The binder covered a largely hydrophobic, helical surface of a GAF domain-containing protein from Bacillota, bordered by tyrosines and acidic side chains. The binder was a 72-residue, three-helix miniprotein whose first helix made most of the contacts. All structures and binding effects described here were computational predictions, not measurements.

Target sequence: MLDGEHDLIANMSNLVSLIFNSDQNINGTTYYRLKNGELILGPFQGKPACVHIPLGRGVCGTAAALKKTVIVSNVHKFEGHIACDKDSNSEIVVPIFSKNEFWGVLDLDSTKFNYFDKNDQEYLEKIGNYIFGI

Starting binder sequence: RPRTGLRMIFILARILLSDEGEDIEEAFEELEELEEEVRRDYPRGSGDEDRTDREIAEALMEEFKEEYRRRR

Co-folded model of the target and the binder:
């Protein structure tokens, strides 16, 4: 699984799988990387996801533009929402940095409303960034 | 309250991926604390929801301990 592995793709792949399988109310867990001014789909679990997300668009694009965590209690009321999975009702997106440079985001969706909070932010920021600092 | 699953995943990441013995020791101490919390907060004979969380936590803790032994 993660046993001493330092390959970034492998670690991201296992991490999204661990997060996704840790909670039945999470219906999507996705890394997006910044490339050529937009977010590009990386390792994920869940239903097929959006491949390209412009900066400033959707929850992921907003978090990327701000380089800050965005917690959305109801994605259907979020201005500019991009509905990659119609079963999603709430979302958290955390920024990911590599060597102090913005790398992309880690995105979690839930089928529940108001599912994510500041405690989730704290741990997702730690977990999602950990594999980029080793 | 932080989710047990996310706490356990962060503990697992440090035990499995860290090259630093201090990080691994801290993660193991956190694992022991989490075990105590799970046993206290989700005693045997709890309802189905509490039992499911306990079963998930116990399975992850067994996996952590197995991987820790392999790292040593």

Each mutant was built on the best binder so far, termed the reference, and compared with it.

## Mutant 1

Tyrosine was put in place of Arg1 and serine in place of Asp19, loop residues that grazed target Asn119 and His6, respectively. The pair was predicted to impair binding and was dropped. Tyr1 only brushed target Asp23, and Ser19 made no lasting contact. Binder Pro2 lost its packing and Arg3 a hydrogen bond to target Tyr115, suggesting a disturbed N-terminal loop.

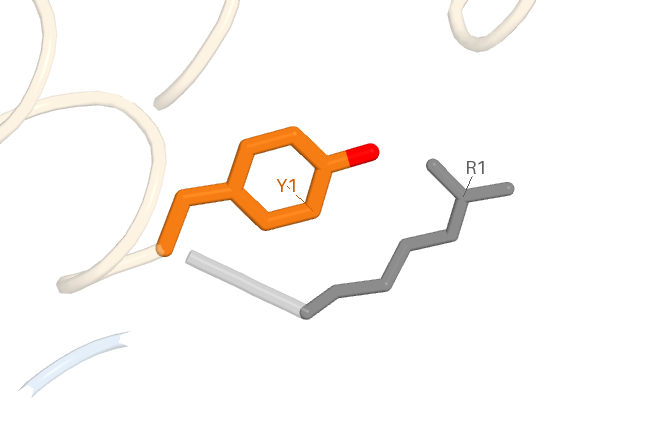
Tyrosine (orange) in place of Arg1 (gray), with the old binder overlaid on the new pose and no target residue (blue in other close-ups) near enough to draw. In every panel, a dashed line is a polar contact in that particular model; the text follows the consensus of the predictions, so the two can differ.

## Mutant 2

Leucine stood in place of Pro2, which lay against target Asn119 and Tyr123, and isoleucine in place of first-helix Leu6, which contacted target Asp120, Tyr123, Leu124 and Ile127. Should the binder carry both, its affinity was predicted to fall sharply, so neither was kept. The binder could not be placed reliably. Lost proline rigidity or a poorly fitting β-branched side chain may have been responsible.

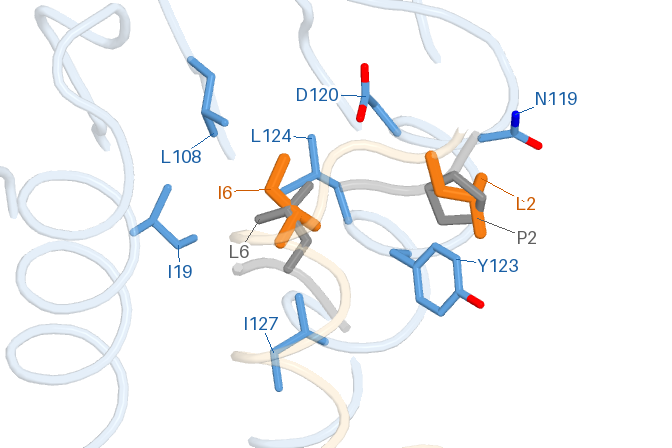
Leucine in place of Pro2 and isoleucine in place of Leu6, with target Asn119, Tyr123 and Leu124.

## Mutant 3

Arginine was introduced in place of both Leu16 and Ser18. Leu16 had rested on target Leu2 and shared a backbone hydrogen bond with target Gly4, while Ser18 skimmed target Tyr130. Engineered into the reference, the mutations greatly loosened modelled binding and were discarded. No dependable complex emerged to explain why.

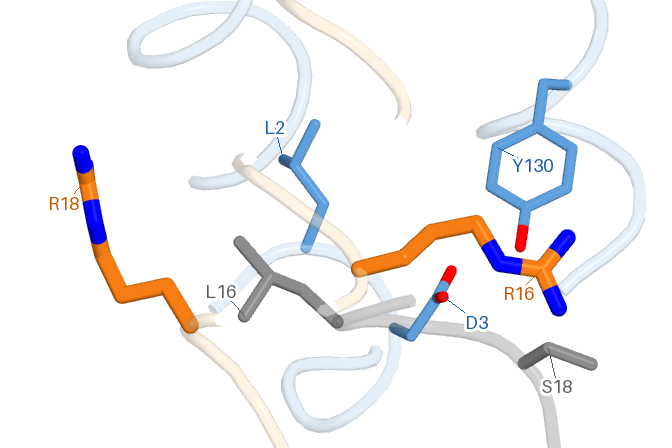
Arginine in place of Leu16 and Ser18, with target Leu2, Asp3 and Tyr130.

## Mutant 4

The first helix received methionine in place of Phe10, which lay among target Tyr123, Lys126, Ile127 and Tyr130, and phenylalanine in place of Leu12, which touched target Leu18. The computed outcome was negative for binding, and the reference stood. The binding geometry was uncertain, but a flexible chain may have filled the tyrosine-lined site less well than a ring.

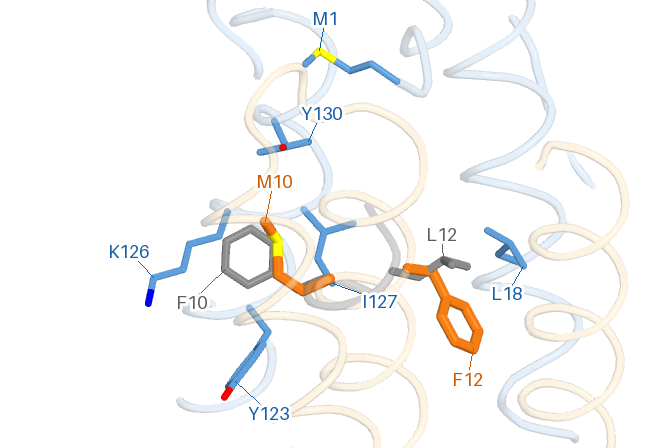
Methionine in place of Phe10 and phenylalanine in place of Leu12, with target Leu18, Tyr123 and Tyr130.

## Mutant 5

The same sites took isoleucine in place of Phe10, between the target tyrosines, and methionine in place of Leu12, beside target Leu18. This was expected to impair binding severely and was not retained. No credible placement was found. Removal of the aromatic ring was again a plausible cause, although it was not tested alone.

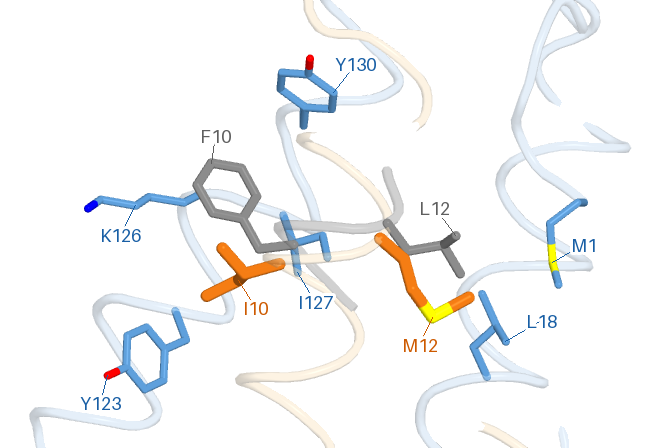
Isoleucine in place of Phe10 and methionine in place of Leu12, with target Leu18, Tyr123 and Tyr130.

## Mutant 6

Asparagine was put in place of Leu16, which met target Leu2 and Gly4, and tyrosine in place of third-helix Glu63, which leaned on target Met1. With both present, affinity was expected to hold about steady, and the reference remained. Asn16 kept the leucine's contacts and added target Asp3, while Tyr63 hardly reached the target. The backbone hydrogen bond to target Gly4 apparently did not require leucine.

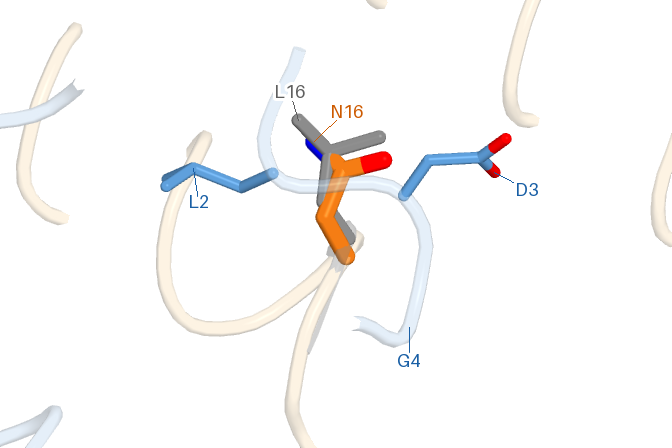
Asparagine in place of Leu16, with target Leu2, Asp3 and Gly4.

## Mutant 7

Methionine stood in place of Leu12, the partner of target Leu18, and lysine in place of Leu16, the partner of target Leu2 and Gly4. Built into the reference, the mutations roughly preserved predicted binding and were not adopted. Those contacts persisted, and Lys16 added a salt bridge to target Asp3, perhaps too exposed to contribute much.

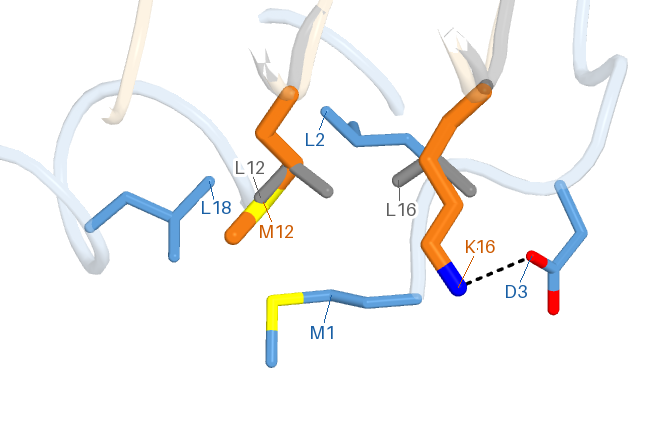
Methionine in place of Leu12 and lysine in place of Leu16, with target Leu2, Asp3 and Leu18.

## Mutant 8

Tyrosine was introduced in place of Pro2 and phenylalanine in place of Arg7, both of which had touched target Tyr123. Computed against the reference, the outcome was strongly negative for binding, and the pair was dropped. The binder's position was unresolved. The added rings may have crowded that tyrosine, or the loop may have needed its proline.

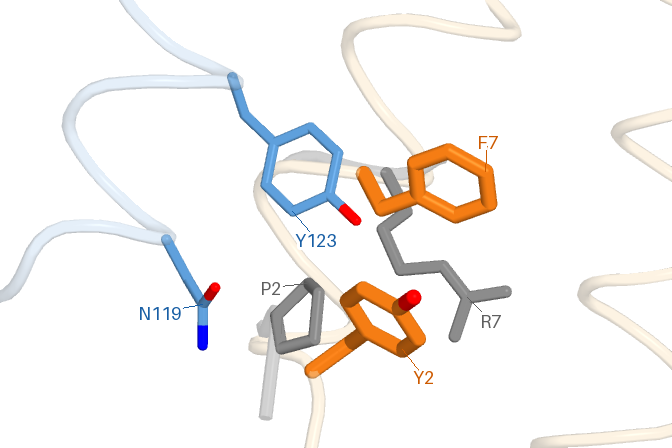
Tyrosine in place of Pro2 and phenylalanine in place of Arg7, with target Asn119 and Tyr123.

## Mutant 9

This mutant had valine in place of Arg3 and phenylalanine in place of Asp19. Arg3 had hydrogen-bonded to target Tyr115 and formed a salt bridge with target Asp120, whereas Asp19 grazed target His6. The pair was predicted to weaken binding greatly and was rejected. No reliable complex was obtained, plausibly because valine could not reproduce the arginine's polar interactions.

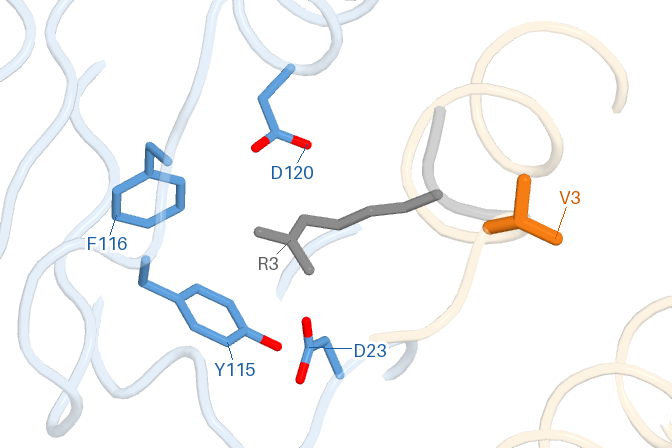
Valine in place of Arg3, with target Tyr115, Phe116 and Asp120.

## Mutant 10

The first helix took proline in place of Gly5, which brushed target Ser22, and phenylalanine in place of Ile9, which sat against target Leu18, Ile19 and Ile127. Should the binder carry both, a steep fall in affinity was predicted, so the reference stood. The interface could not be defined. Proline may have distorted the helix, or the ring may have overfilled a shallow site.

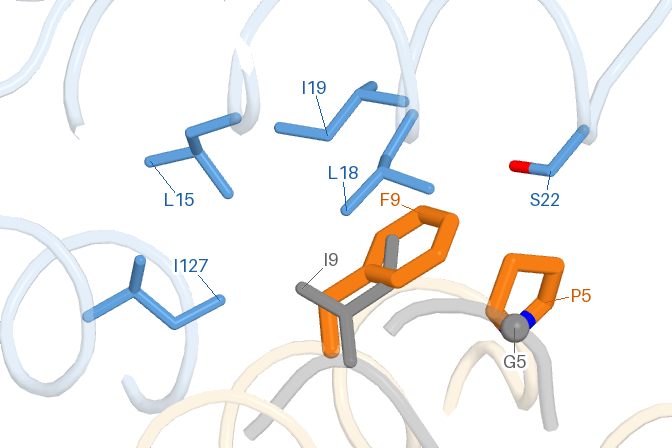
Proline in place of Gly5 and phenylalanine in place of Ile9, with target Leu18, Ile19, Ser22 and Ile127.

## Mutant 11

Alanine was put in place of Leu17, which contacted target Leu2, Glu5 and Ile134, and of Glu67, which lay near the like-charged target Asp3. Engineered into the reference, the mutations loosened modelled binding and were discarded. Ala17 touched target Tyr130 and Ile134, Ala67 touched target Asp3, and binder Leu6 traded target Tyr123 for Ile19. Lost packing may have outweighed any relief of repulsion.

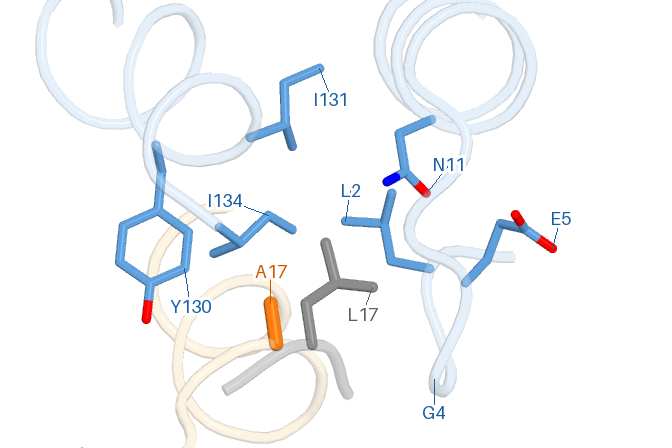
Alanine in place of Leu17, with target Leu2, Glu5, Tyr130 and Ile134.

## Mutant 12

Methionine stood in place of Arg14, which rested on target Tyr130, and phenylalanine in place of Leu16, beside target Leu2 and Gly4. The computed effect on binding was negative, and neither was kept. Met14 still met the tyrosine, and Phe16 kept the backbone hydrogen bond but left target Leu2. Binder Leu6 again exchanged target Tyr123 for Ile19, so altered packing was a possible cause.

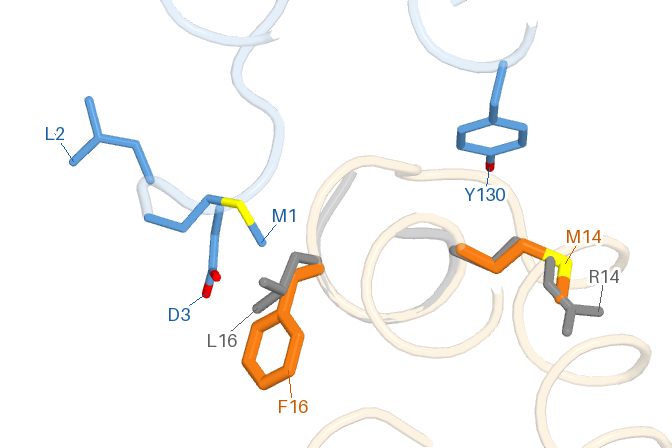
Methionine in place of Arg14 and phenylalanine in place of Leu16, with target Leu2 and Tyr130.

## Mutant 13

Tyrosine was introduced in place of Arg3, which engaged target Tyr115 and Asp120, and leucine in place of Arg7, which lay along target Tyr123. The mutations were expected to impair binding severely and were dropped. As with valine at position 3, no trustworthy arrangement emerged, consistent with a need for the arginine's charge and hydrogen bonds.

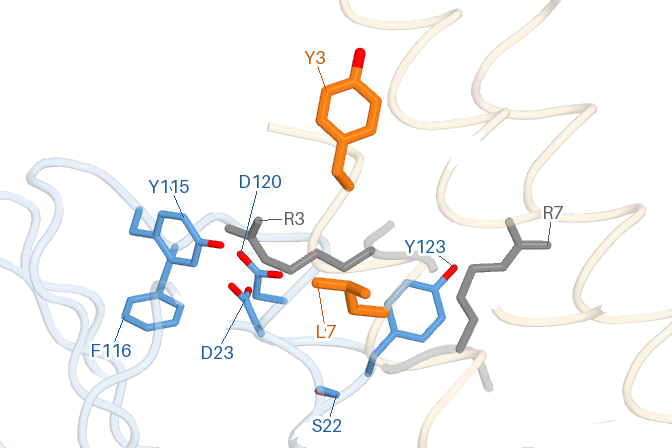
Tyrosine in place of Arg3 and leucine in place of Arg7, with target Tyr115, Asp120 and Tyr123.

## Mutant 14

Tryptophan was put in place of Phe10, which contacted target Tyr123, Lys126, Ile127 and Tyr130, and glutamate in place of second-helix Asp23, which scarcely reached target Tyr130. With both present, affinity was predicted to rise, and this mutant became the reference. Trp10 kept the same partners, while Glu23 packed against and hydrogen-bonded to target Tyr130, which binder Ala13 no longer touched. The broader ring, the longer acid or both may have helped.

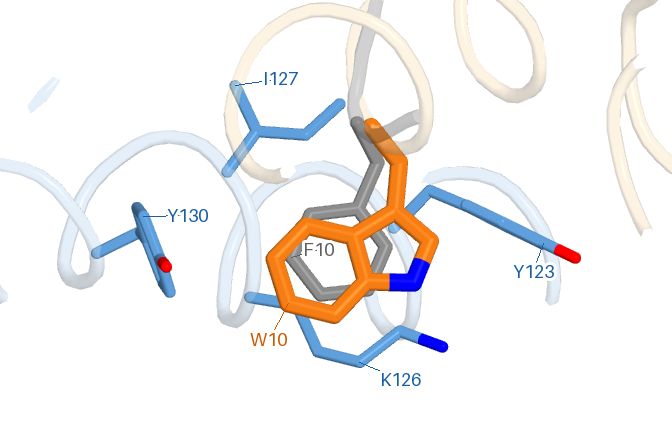
Tryptophan in place of Phe10, with target Tyr123, Lys126, Ile127 and Tyr130.

## Mutant 15

Arginine stood in place of second-helix Glu29 and threonine in place of loop residue Ser46, neither of which consistently touched the target. Added to the new reference, the mutations left predicted binding about the same and were not adopted. The new side chains also stayed off the interface, which likely explained the result.

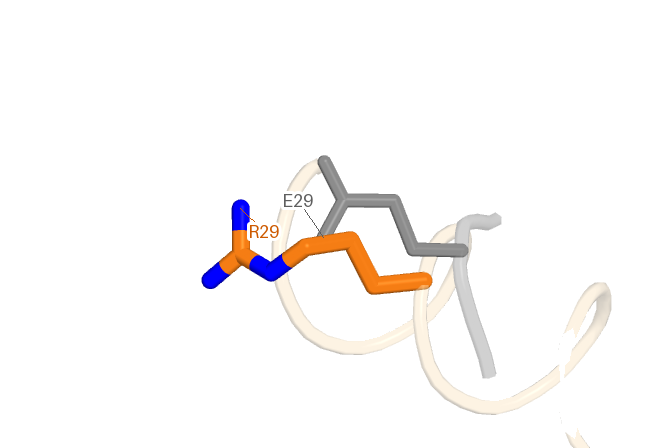
Arginine in place of Glu29, with no target residue near enough to draw.

## Mutant 16

This mutant had tyrosine in place of Trp10, in the target's tyrosine-lined site, and phenylalanine in place of Ile24, outside the interface. The computed outcome was unfavorable for binding, and the reference remained. Tyr10 retained target Tyr123, Lys126 and Ile127 but lost Tyr130, which binder Ala13 regained. Since both phenylalanine and tryptophan had reached that residue, the hydroxyl may have suited the site poorly, though Phe24 could also have contributed.

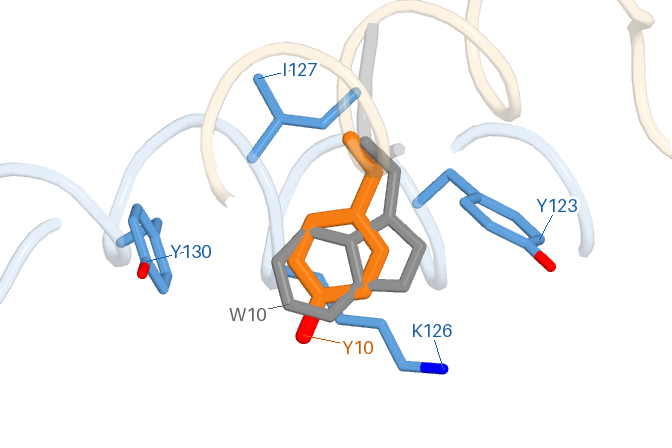
Tyrosine in place of Trp10, with target Tyr123, Lys126, Ile127 and Tyr130.

## Mutant 17

Tyrosine was introduced in place of second-helix Phe28 and alanine in place of third-helix Phe64, both lacking stable target contacts. The pair was predicted to improve binding and was carried forward. Neither new residue engaged the target, and binder Leu6 lost the contact with target Ile19 gained in mutant 14. The contacts did not explain the computed improvement.

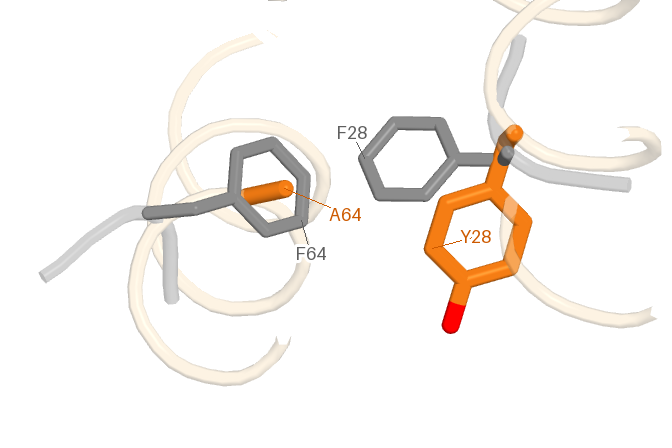
Tyrosine in place of Phe28 and alanine in place of Phe64, with no target residue near enough to draw.

## Mutant 18

Valine was put in place of Ile9, which sat against target Leu18, Ile19 and Ile127, and serine in place of Glu20, a loop residue without a regular target partner. Engineered into the reference, the mutations tightened predicted binding and were kept. Val9 retained the same partners, binder Asp19 gained a hydrogen bond to the backbone of target Gly4, and binder Leu60 reached target Ser22. A smaller side chain or a rearranged loop may have allowed closer seating.

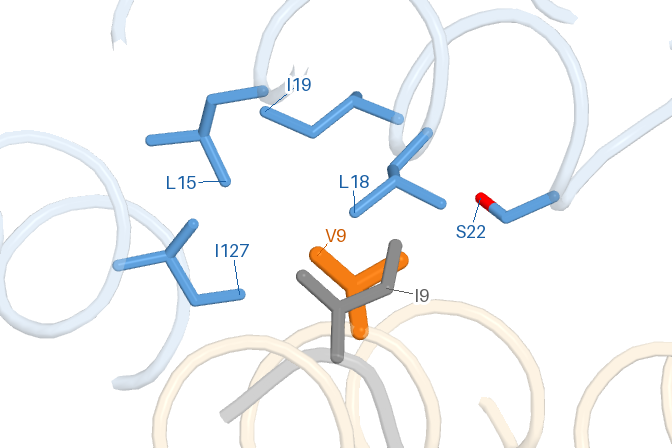
Valine in place of Ile9, with target Leu18, Ile19, Ser22 and Ile127.

## The resulting interface

Mutant 18 was the best design overall and was predicted to bind far better than the starting binder. It carried the new residues Val9, Trp10, Ser20, Glu23, Tyr28 and Ala64.

Final binder sequence: RPRTGLRMVWILARILLSDSGEEIEEAYEELEELEEEVRRDYPRGSGDEDRTDREIAEALMEEAKEEYRRRR

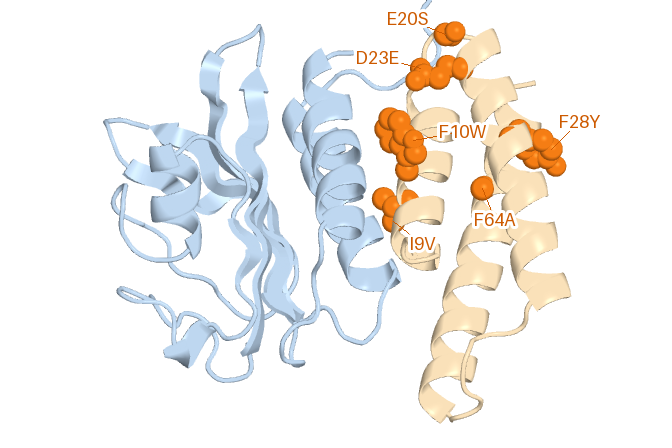
The final complex, with the target pale blue, the binder pale orange and the side chains that differ from the start as orange spheres.

The predictions favored a hydrophobic face on the binder's first helix: Leu6 against target Tyr123, Leu124 and Ile127, a compact aliphatic residue at position 9 against target Leu18 and Ile19, and a large aromatic at position 10 spanning target Tyr123 and Tyr130. Binder Pro2, Arg7, Leu12, Arg14 and Leu17 extended this packing.

Around that face, they favored polar partners: Arg3 for target Tyr115 and Asp120, Glu23 for target Tyr130, and Asp19 for target Gly4 and His6. In the final model's third helix, Glu49 also bonded to target Asn25 and Lys112, Thr52 met target Gln24, and Ile56 and Leu60 covered target Ser22. Binder position 16 tolerated asparagine or lysine, and position 12 methionine.

Because all mutations came in pairs, individual effects remained inferences. Within that limit, the predictions argued against replacing binder Pro2, Arg3, Leu6 or Arg7, putting proline at position 5 or a bulky ring at position 9, shortening Leu17 to alanine, or using methionine, isoleucine or tyrosine at position 10.